The target was NrdH-redoxin from Clostridium, or possibly one domain of it: MVKVYSTPTCPWCVKAKSYLKSQNIEFEDLNVQEDLKAREEMLNLSKQSGVPVINVDGNIVVGFDKPAIDNLLLNK

The starting nanobody, numbered sequentially along its chain, was: QVQLQESGGGLVQAGGSLRLSCVASGRSISDFLMVWFRQAPGKERKFVAAIYGEELLYAESVKGRFTISRDNAKNTVHLQMNSLKPEDTAVYYCHSVDFATNRQYWGKGTQVTVSS

Folding the sequences together gives this model.
Amino acid sequence: MVKVYSTPTCPWCVKAKSYLKSQNIEFEDLNVQEDLKAREEMLNLSKQSGVPVINVDGNIVVGFDKPAIDNLLLNK
Amino acid sequence: QVQLQESGGGLVQAGGSLRLSCVASGRSISDFLMVWFRQAPGKERKFVAAIYGEELLYAESVKGRFTISRDNAKNTVHLQMNSLKPEDTAVYYCHSVDFATNRQYWGKGTQVTVSS
């Protein structure tokens, strides 16, 4: 399960979600500005409060770190 | 551009109280997510408490003991820490996020030491 903690106006969040879609990776899109539970999850998981935060089966990627995402999801 | 300055840390005996303050300069923080994190020696930084508008969040380890509040007129966030325990010993960091721009700001931290 892949979760993306984001806000609608965050440019790097848009890039991250577009990249995941381009790689046919399903993900849950969680709006931390509007969703209090998602905000709590992000704060507990990521040691910081900026977006995007991408949780790949318990592995936390802070920001749109394409090499880290590729390593976790695409074995590249 | 926002600068955050923490104060109010120090040495306190277990069971005691401290009140931390985080004063922001540069811009109003009334619309920001404001967060306290703490980092104990040799440990990962962990979430403590957050305020966004009227919404409050607390880590389970501090619920009922710590209270976050904001004074928009003074551009300041407070963390009231009651019933302090030795495991609360850490550097406490003030952190802010402007969700409109995704800009983040960190204070330099203030040391809290709770002796048994």
């Amino acid at each position: 399960m892949v979760k993306v903690y984001s806000t609608p106006t965050c440019p790097w969040c848009v890039k991250a979600k577009s990249y995941l879609k381009s790689q046919n990776i399903e993900f849950e899109d969680l709006n931390v500005q509007e969703d209090l539970k998602a905000r709590e999850e992000m704060l507990n998981l990521s040691k910081q409060s900026g977006v995007p935060v991408i949780n790949v089966d318990g592995n936390i990627v802070v920001g749109f770190d394409k090499p880290a995402i590729d390593n976790l999801l695409l074995n590249k | 551009q926002v600068q955050l300055q923490e104060s109010g840390g120090g040495l306190v005996q277990a069971g005691g109280s401290l009140r931390l303050s985080c004063v922001a300069s540069g811009r109003s923080i009334s619309d920001f997510l404001m967060v306290w994190f703490r980092q104990a020696p040799g440990k990962e930084r962990k979430f403590v408490a957050a305020i966004y508008g009227e919404e409050l969040l607390y880590a389970e380890s501090v619920k009922g003991r710590f209270t976050i509040s904001r004074d928009n007129a003074k551009n300041t966030v407070h963390l009231q820490m009651n019933s302090l325990k030795p495991e609360d010993t850490a550097v406490y960091y003030c952190h802010s996020v402007d969700f409109a721009t995704n800009r983040q700001y960190w204070g330099k931290g203030t040391q809290v030491t709770v002796s048994s």

All structures and outcomes here were computed rather than measured, so every statement about binding is a prediction.

The first mutant carried L57→F in CDR2 of the binder, where the leucine lay against L36, R39 and E40 on a target helix. It ranked far worse than the starting design. No reliable binding pose emerged, which suggested that a rigid aromatic ring was too bulky for the space the leucine filled.

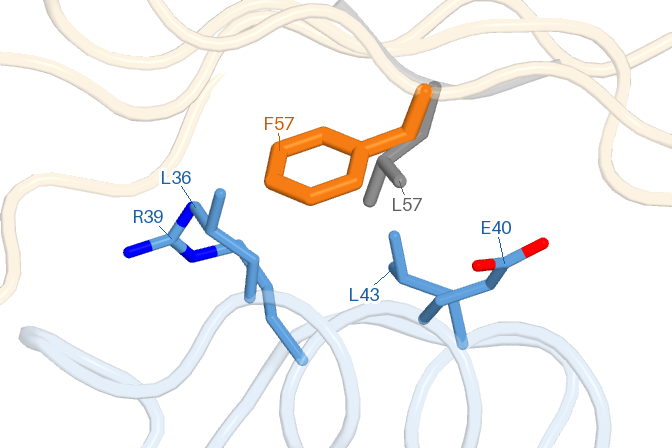
L57→F is shown with target L36, R39, E40 and L43, with the old side chain in gray, the new one in orange and the target residues in blue. Here and below, any dashes link polar atoms that lie close in one sampled model; the text counts only contacts that most of the models share.

Y52→M replaced a CDR2 tyrosine that hydrogen-bonded to target Q33 and rested against both Q33 and R39. The ranking was essentially unchanged, and the starting design remained the running best. Methionine kept the packing without the hydrogen bond, so the tyrosine hydroxyl appeared dispensable. Elsewhere, binder H95 stopped packing against target S49.

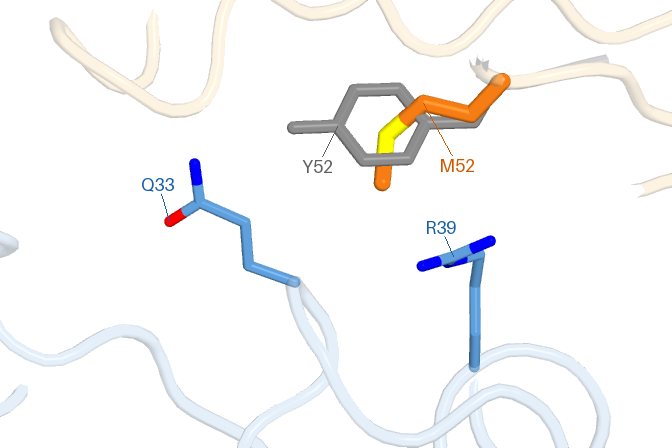
Y52→M is shown with target Q33 and R39.

The next mutation, E54→T, altered a CDR2 glutamate that had no lasting contact with the target. This mutant ranked about level with the running best and was not kept. Threonine also stayed clear of the target, so the charge here probably mattered little. Binder H95 again lost its packing against target S49.

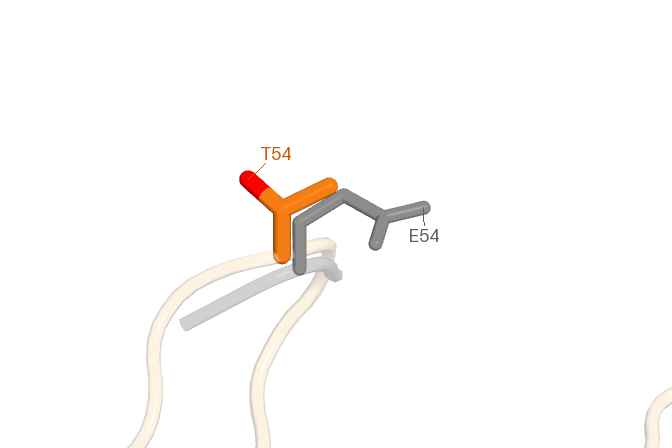
E54→T is shown with no target residue near enough to be drawn.

The neighboring binder residue, E55, formed a salt bridge with target R39 and leaned on L36. The mutant E55→P ranked worse. Proline still touched L36 but could not pair with the arginine, and the missing charge, perhaps with a stiffer loop, was the likely cost. A new hydrogen bond from binder Q104 to the backbone of target S49 did not compensate.

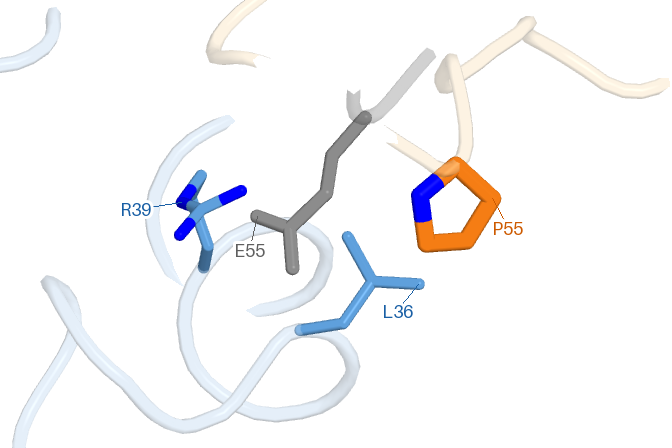
E55→P is shown with target L36 and R39.

Y52→I returned to the binder tyrosine that met target Q33 and R39. It was expected to reduce affinity sharply. The complex could not be modeled with confidence. Since methionine had been tolerated, the lost hydroxyl was an unlikely cause; more plausibly, the short, β-branched isoleucine had the wrong shape for this site.

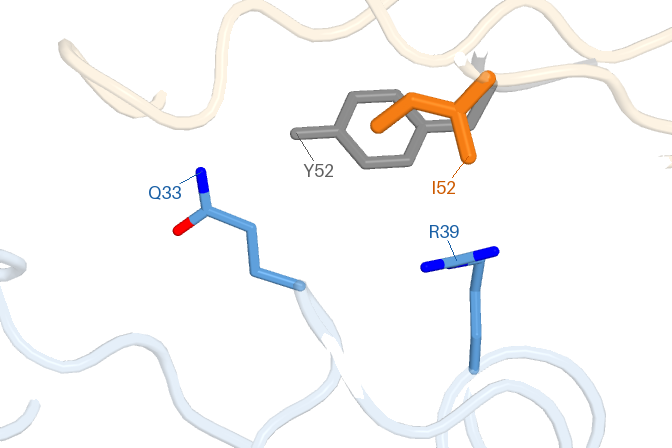
Y52→I is shown with target Q33 and R39.

A50→G and Y58→F were made together in CDR2, where the alanine only grazed target L43 and the tyrosine only grazed E40. The pair made no appreciable difference to the ranking and was set aside. Glycine lost the faint contact with L43, while phenylalanine still brushed E40. Both positions seemed peripheral, although opposing effects could not be excluded.

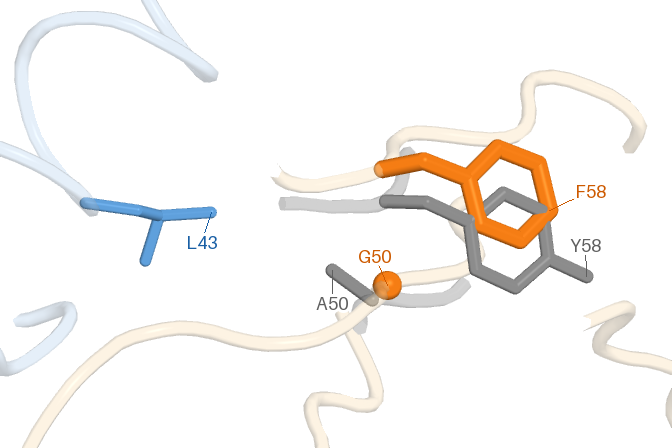
A50→G and Y58→F are shown with target L43.

In CDR3, V97→F changed a valine that sat against S49 in a target loop. The mutant ranked better and became the running best. Phenylalanine extended along target S49, G50 and V51, and this longer reach probably accounted for the gain. Its neighbors also adjusted: binder N102 gave up its packing and backbone hydrogen bond at target V51 to lie against C10, and H95 no longer packed against S49.

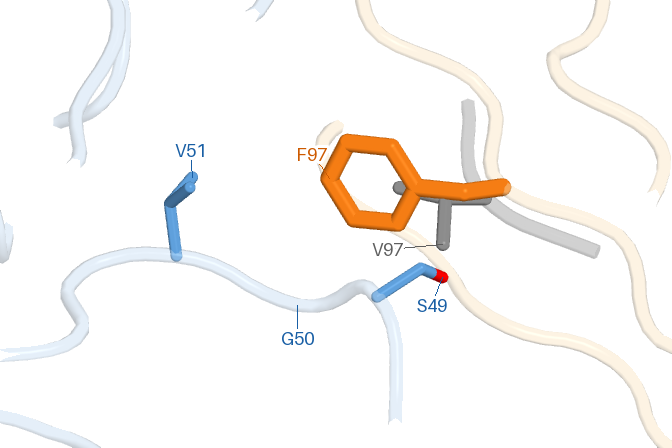
V97→F is shown with target S49, G50 and V51.

With F97 in place, L57→P was tested at the binder leucine spanning target L36, R39 and E40. Affinity was expected to fall. Proline retained L36 and E40 but no longer reached R39, and it may also have strained the backbone. Together with the phenylalanine mutant, this pointed to a site closely matched to leucine.

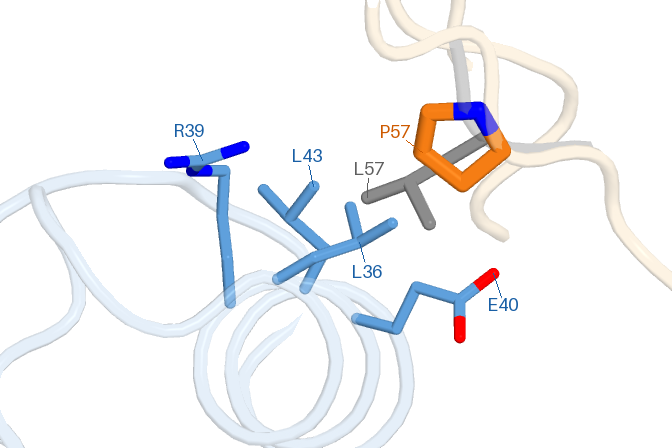
L57→P is shown with target L36, R39, E40 and L43.

The following mutant combined Y52→F, at the tyrosine that hydrogen-bonded to target Q33 and packed against Q33 and R39, with F97→Q, at the ring lying along target S49 to V51. It was expected to enhance affinity, and both mutations entered the running best. F52 preserved the packing without the hydrogen bond. Q97 gave up G50 and V51 but stayed against S49 and hydrogen-bonded to its backbone. An amide plausibly suited the exposed peptide groups of this loop, although this mutant alone could not divide the credit.

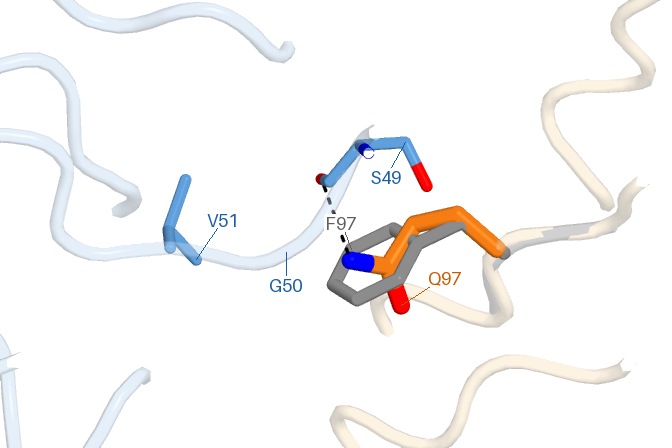
F97→Q is shown with target S49, G50 and V51.

E55→V and Q97→E were then introduced together, at the binder's salt bridge to target R39 and its hydrogen bond to the S49 backbone. The result ranked far below the running best. The model gave no dependable pose, and either mutation could have been responsible. Valine cannot pair with arginine, while glutamate, unlike glutamine, cannot donate a hydrogen bond to a backbone carbonyl.

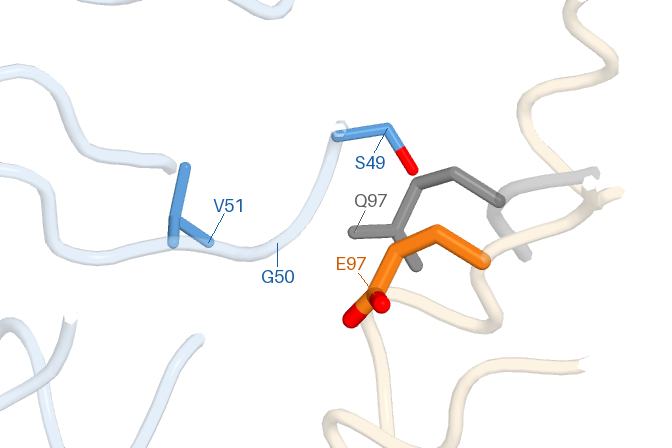
Q97→E is shown with target S49, G50 and V51.

Q97→F exchanged the glutamine bonded to the target S49 backbone for the earlier phenylalanine, leaving binder F52 in place. This mutant ranked worse. The ring again covered target S49, G50 and V51, and binder Q104 gained a hydrogen bond to target Q48, but the bond from position 97 was gone. The comparison isolated glutamine as the preferred residue alongside F52, and suggested that a well-placed polar contact was worth more here than broader packing.

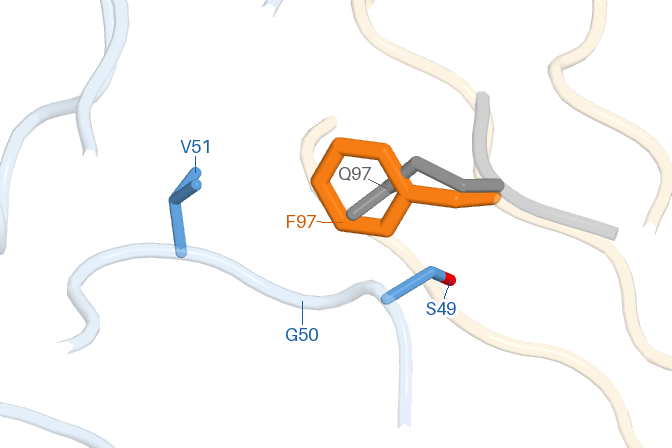
Q97→F is shown with target S49, G50 and V51.

Another double mutant paired Y58→R, at the CDR2 residue skimming target E40, with F99→K, at a CDR3 ring nestled against target T7, V32 and Q33. A large loss of affinity was predicted. No trustworthy pose was obtained. Placing a charge where the ring had covered valine and threonine was a plausible cause, but the arginine could also have contributed.

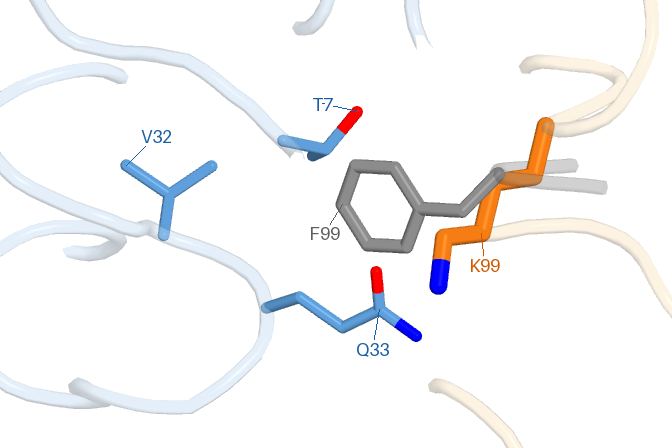
F99→K is shown with target T7, V32 and Q33.

L56→G removed a CDR2 side chain that made no persistent contact with the target. It ranked far worse than the running best. Glycine made no contact either, while binder N102 moved from target C10 back to V51 and Q104 gained a hydrogen bond to the S49 backbone. These shifts did not explain so large a drop. Glycine may have loosened the segment that positioned binder E55 and L57.

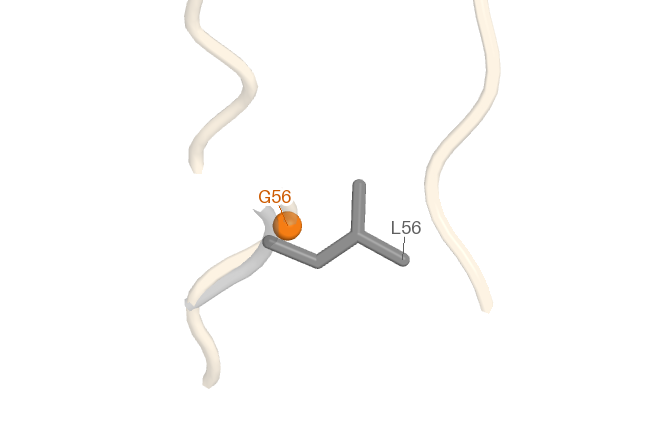
L56→G is shown with no target residue near enough to be drawn.

In CDR3, N102→M replaced the asparagine resting against target C10. The mutation was expected to reduce affinity. Methionine reached target T7 as well as C10, while binder Q104 lost its packing on target G50 and gained a hydrogen bond to S49. The contacts offered no clear reason for the decline, though a longer, nonpolar side chain may have fitted this spot less comfortably.

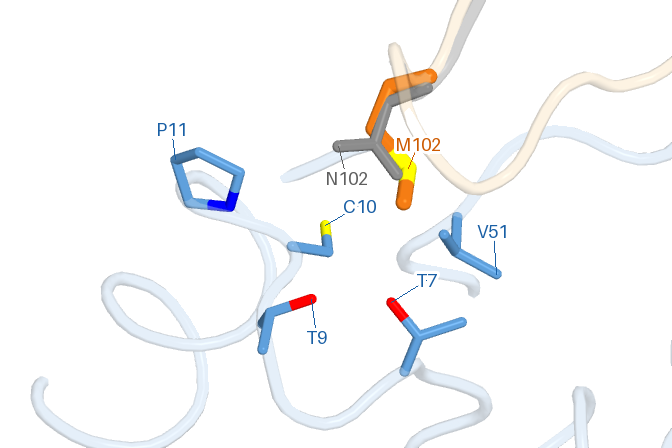
N102→M is shown with target T7, T9, C10, P11 and V51.

F52→M and F99→R replaced two binder rings at once, the first lying against target Q33 and R39 and the second against T7, V32 and Q33. The mutant ranked much worse. Its placement on the target was left uncertain. Methionine had been tolerated at position 52 in the starting design, so suspicion fell mainly on the positive charge at 99, although that change was never tested alone.

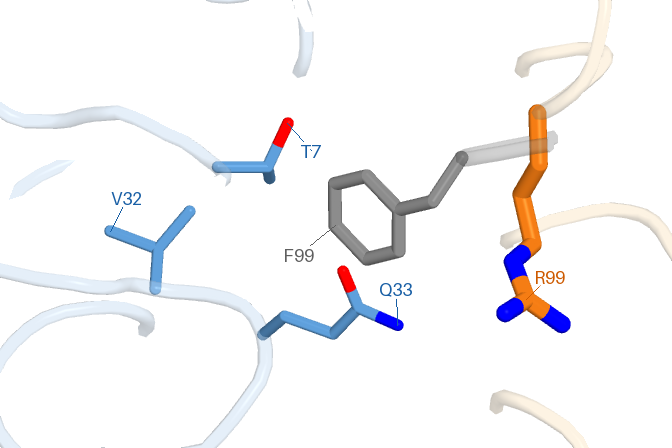
F99→R is shown with target T7, V32 and Q33.

H95→N changed a CDR3 histidine that hydrogen-bonded to target S49. It ranked better and was carried forward. Asparagine kept that bond, while binder Q104 traded its packing on target G50 for hydrogen bonds to Q48 and to both the side chain and backbone of S49. The smaller residue probably left room for this polar network to settle, although Q97 now only packed against S49.

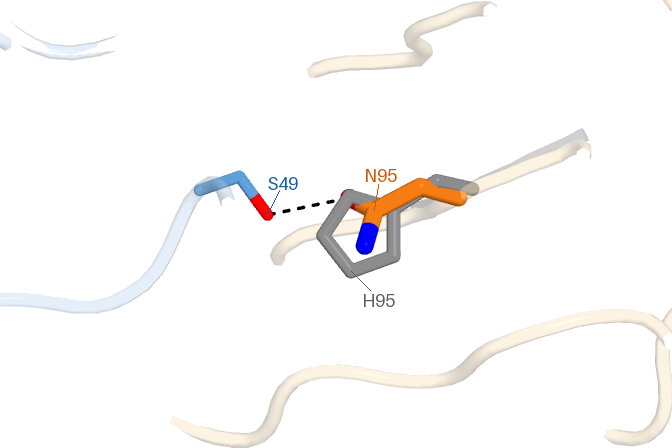
H95→N is shown with target S49.

The best design overall thus carried Y52→F, H95→N and V97→Q. It ranked far better than the starting nanobody and had a confidently predicted interface. Its sequence was: QVQLQESGGGLVQAGGSLRLSCVASGRSISDFLMVWFRQAPGKERKFVAAIFGEELLYAESVKGRFTISRDNAKNTVHLQMNSLKPEDTAVYYCNSQDFATNRQYWGKGTQVTVSS

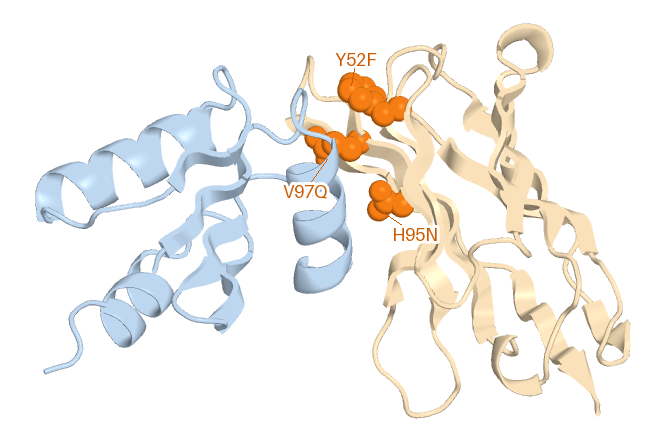
The final complex is shown with the target in pale blue, the binder in pale orange and the side chains that differ from the start as orange spheres.

Taken together, the predictions favored a binder that combined closely fitted packing around target L36 and R39 with neutral polar contacts at the loop around S49. On the helical side, they favored leucine at binder position 57, glutamate at 55 to pair with target R39, and an aromatic ring or flexible methionine at 52 against Q33 and R39. At the loop, they favored the amides N95 and Q97, with Q104 supplying hydrogen bonds. Binder F99 was best left against target T7, V32 and Q33, and N102 against C10. The remaining contacts were never varied: binder L33 met target R39, binder V35 and F47 covered target L43, and the framework residues F37, E44, R45 and W106 held target K47 and Q48.

The predictions disfavored phenylalanine or proline at binder position 57, isoleucine at 52, loss of the acid at 55, methionine at 102 and glycine at 56, even though that last position lay off the interface. Charged residues at 97 and 99 also appeared unfavorable, with the caveat that they were tested only in double mutants.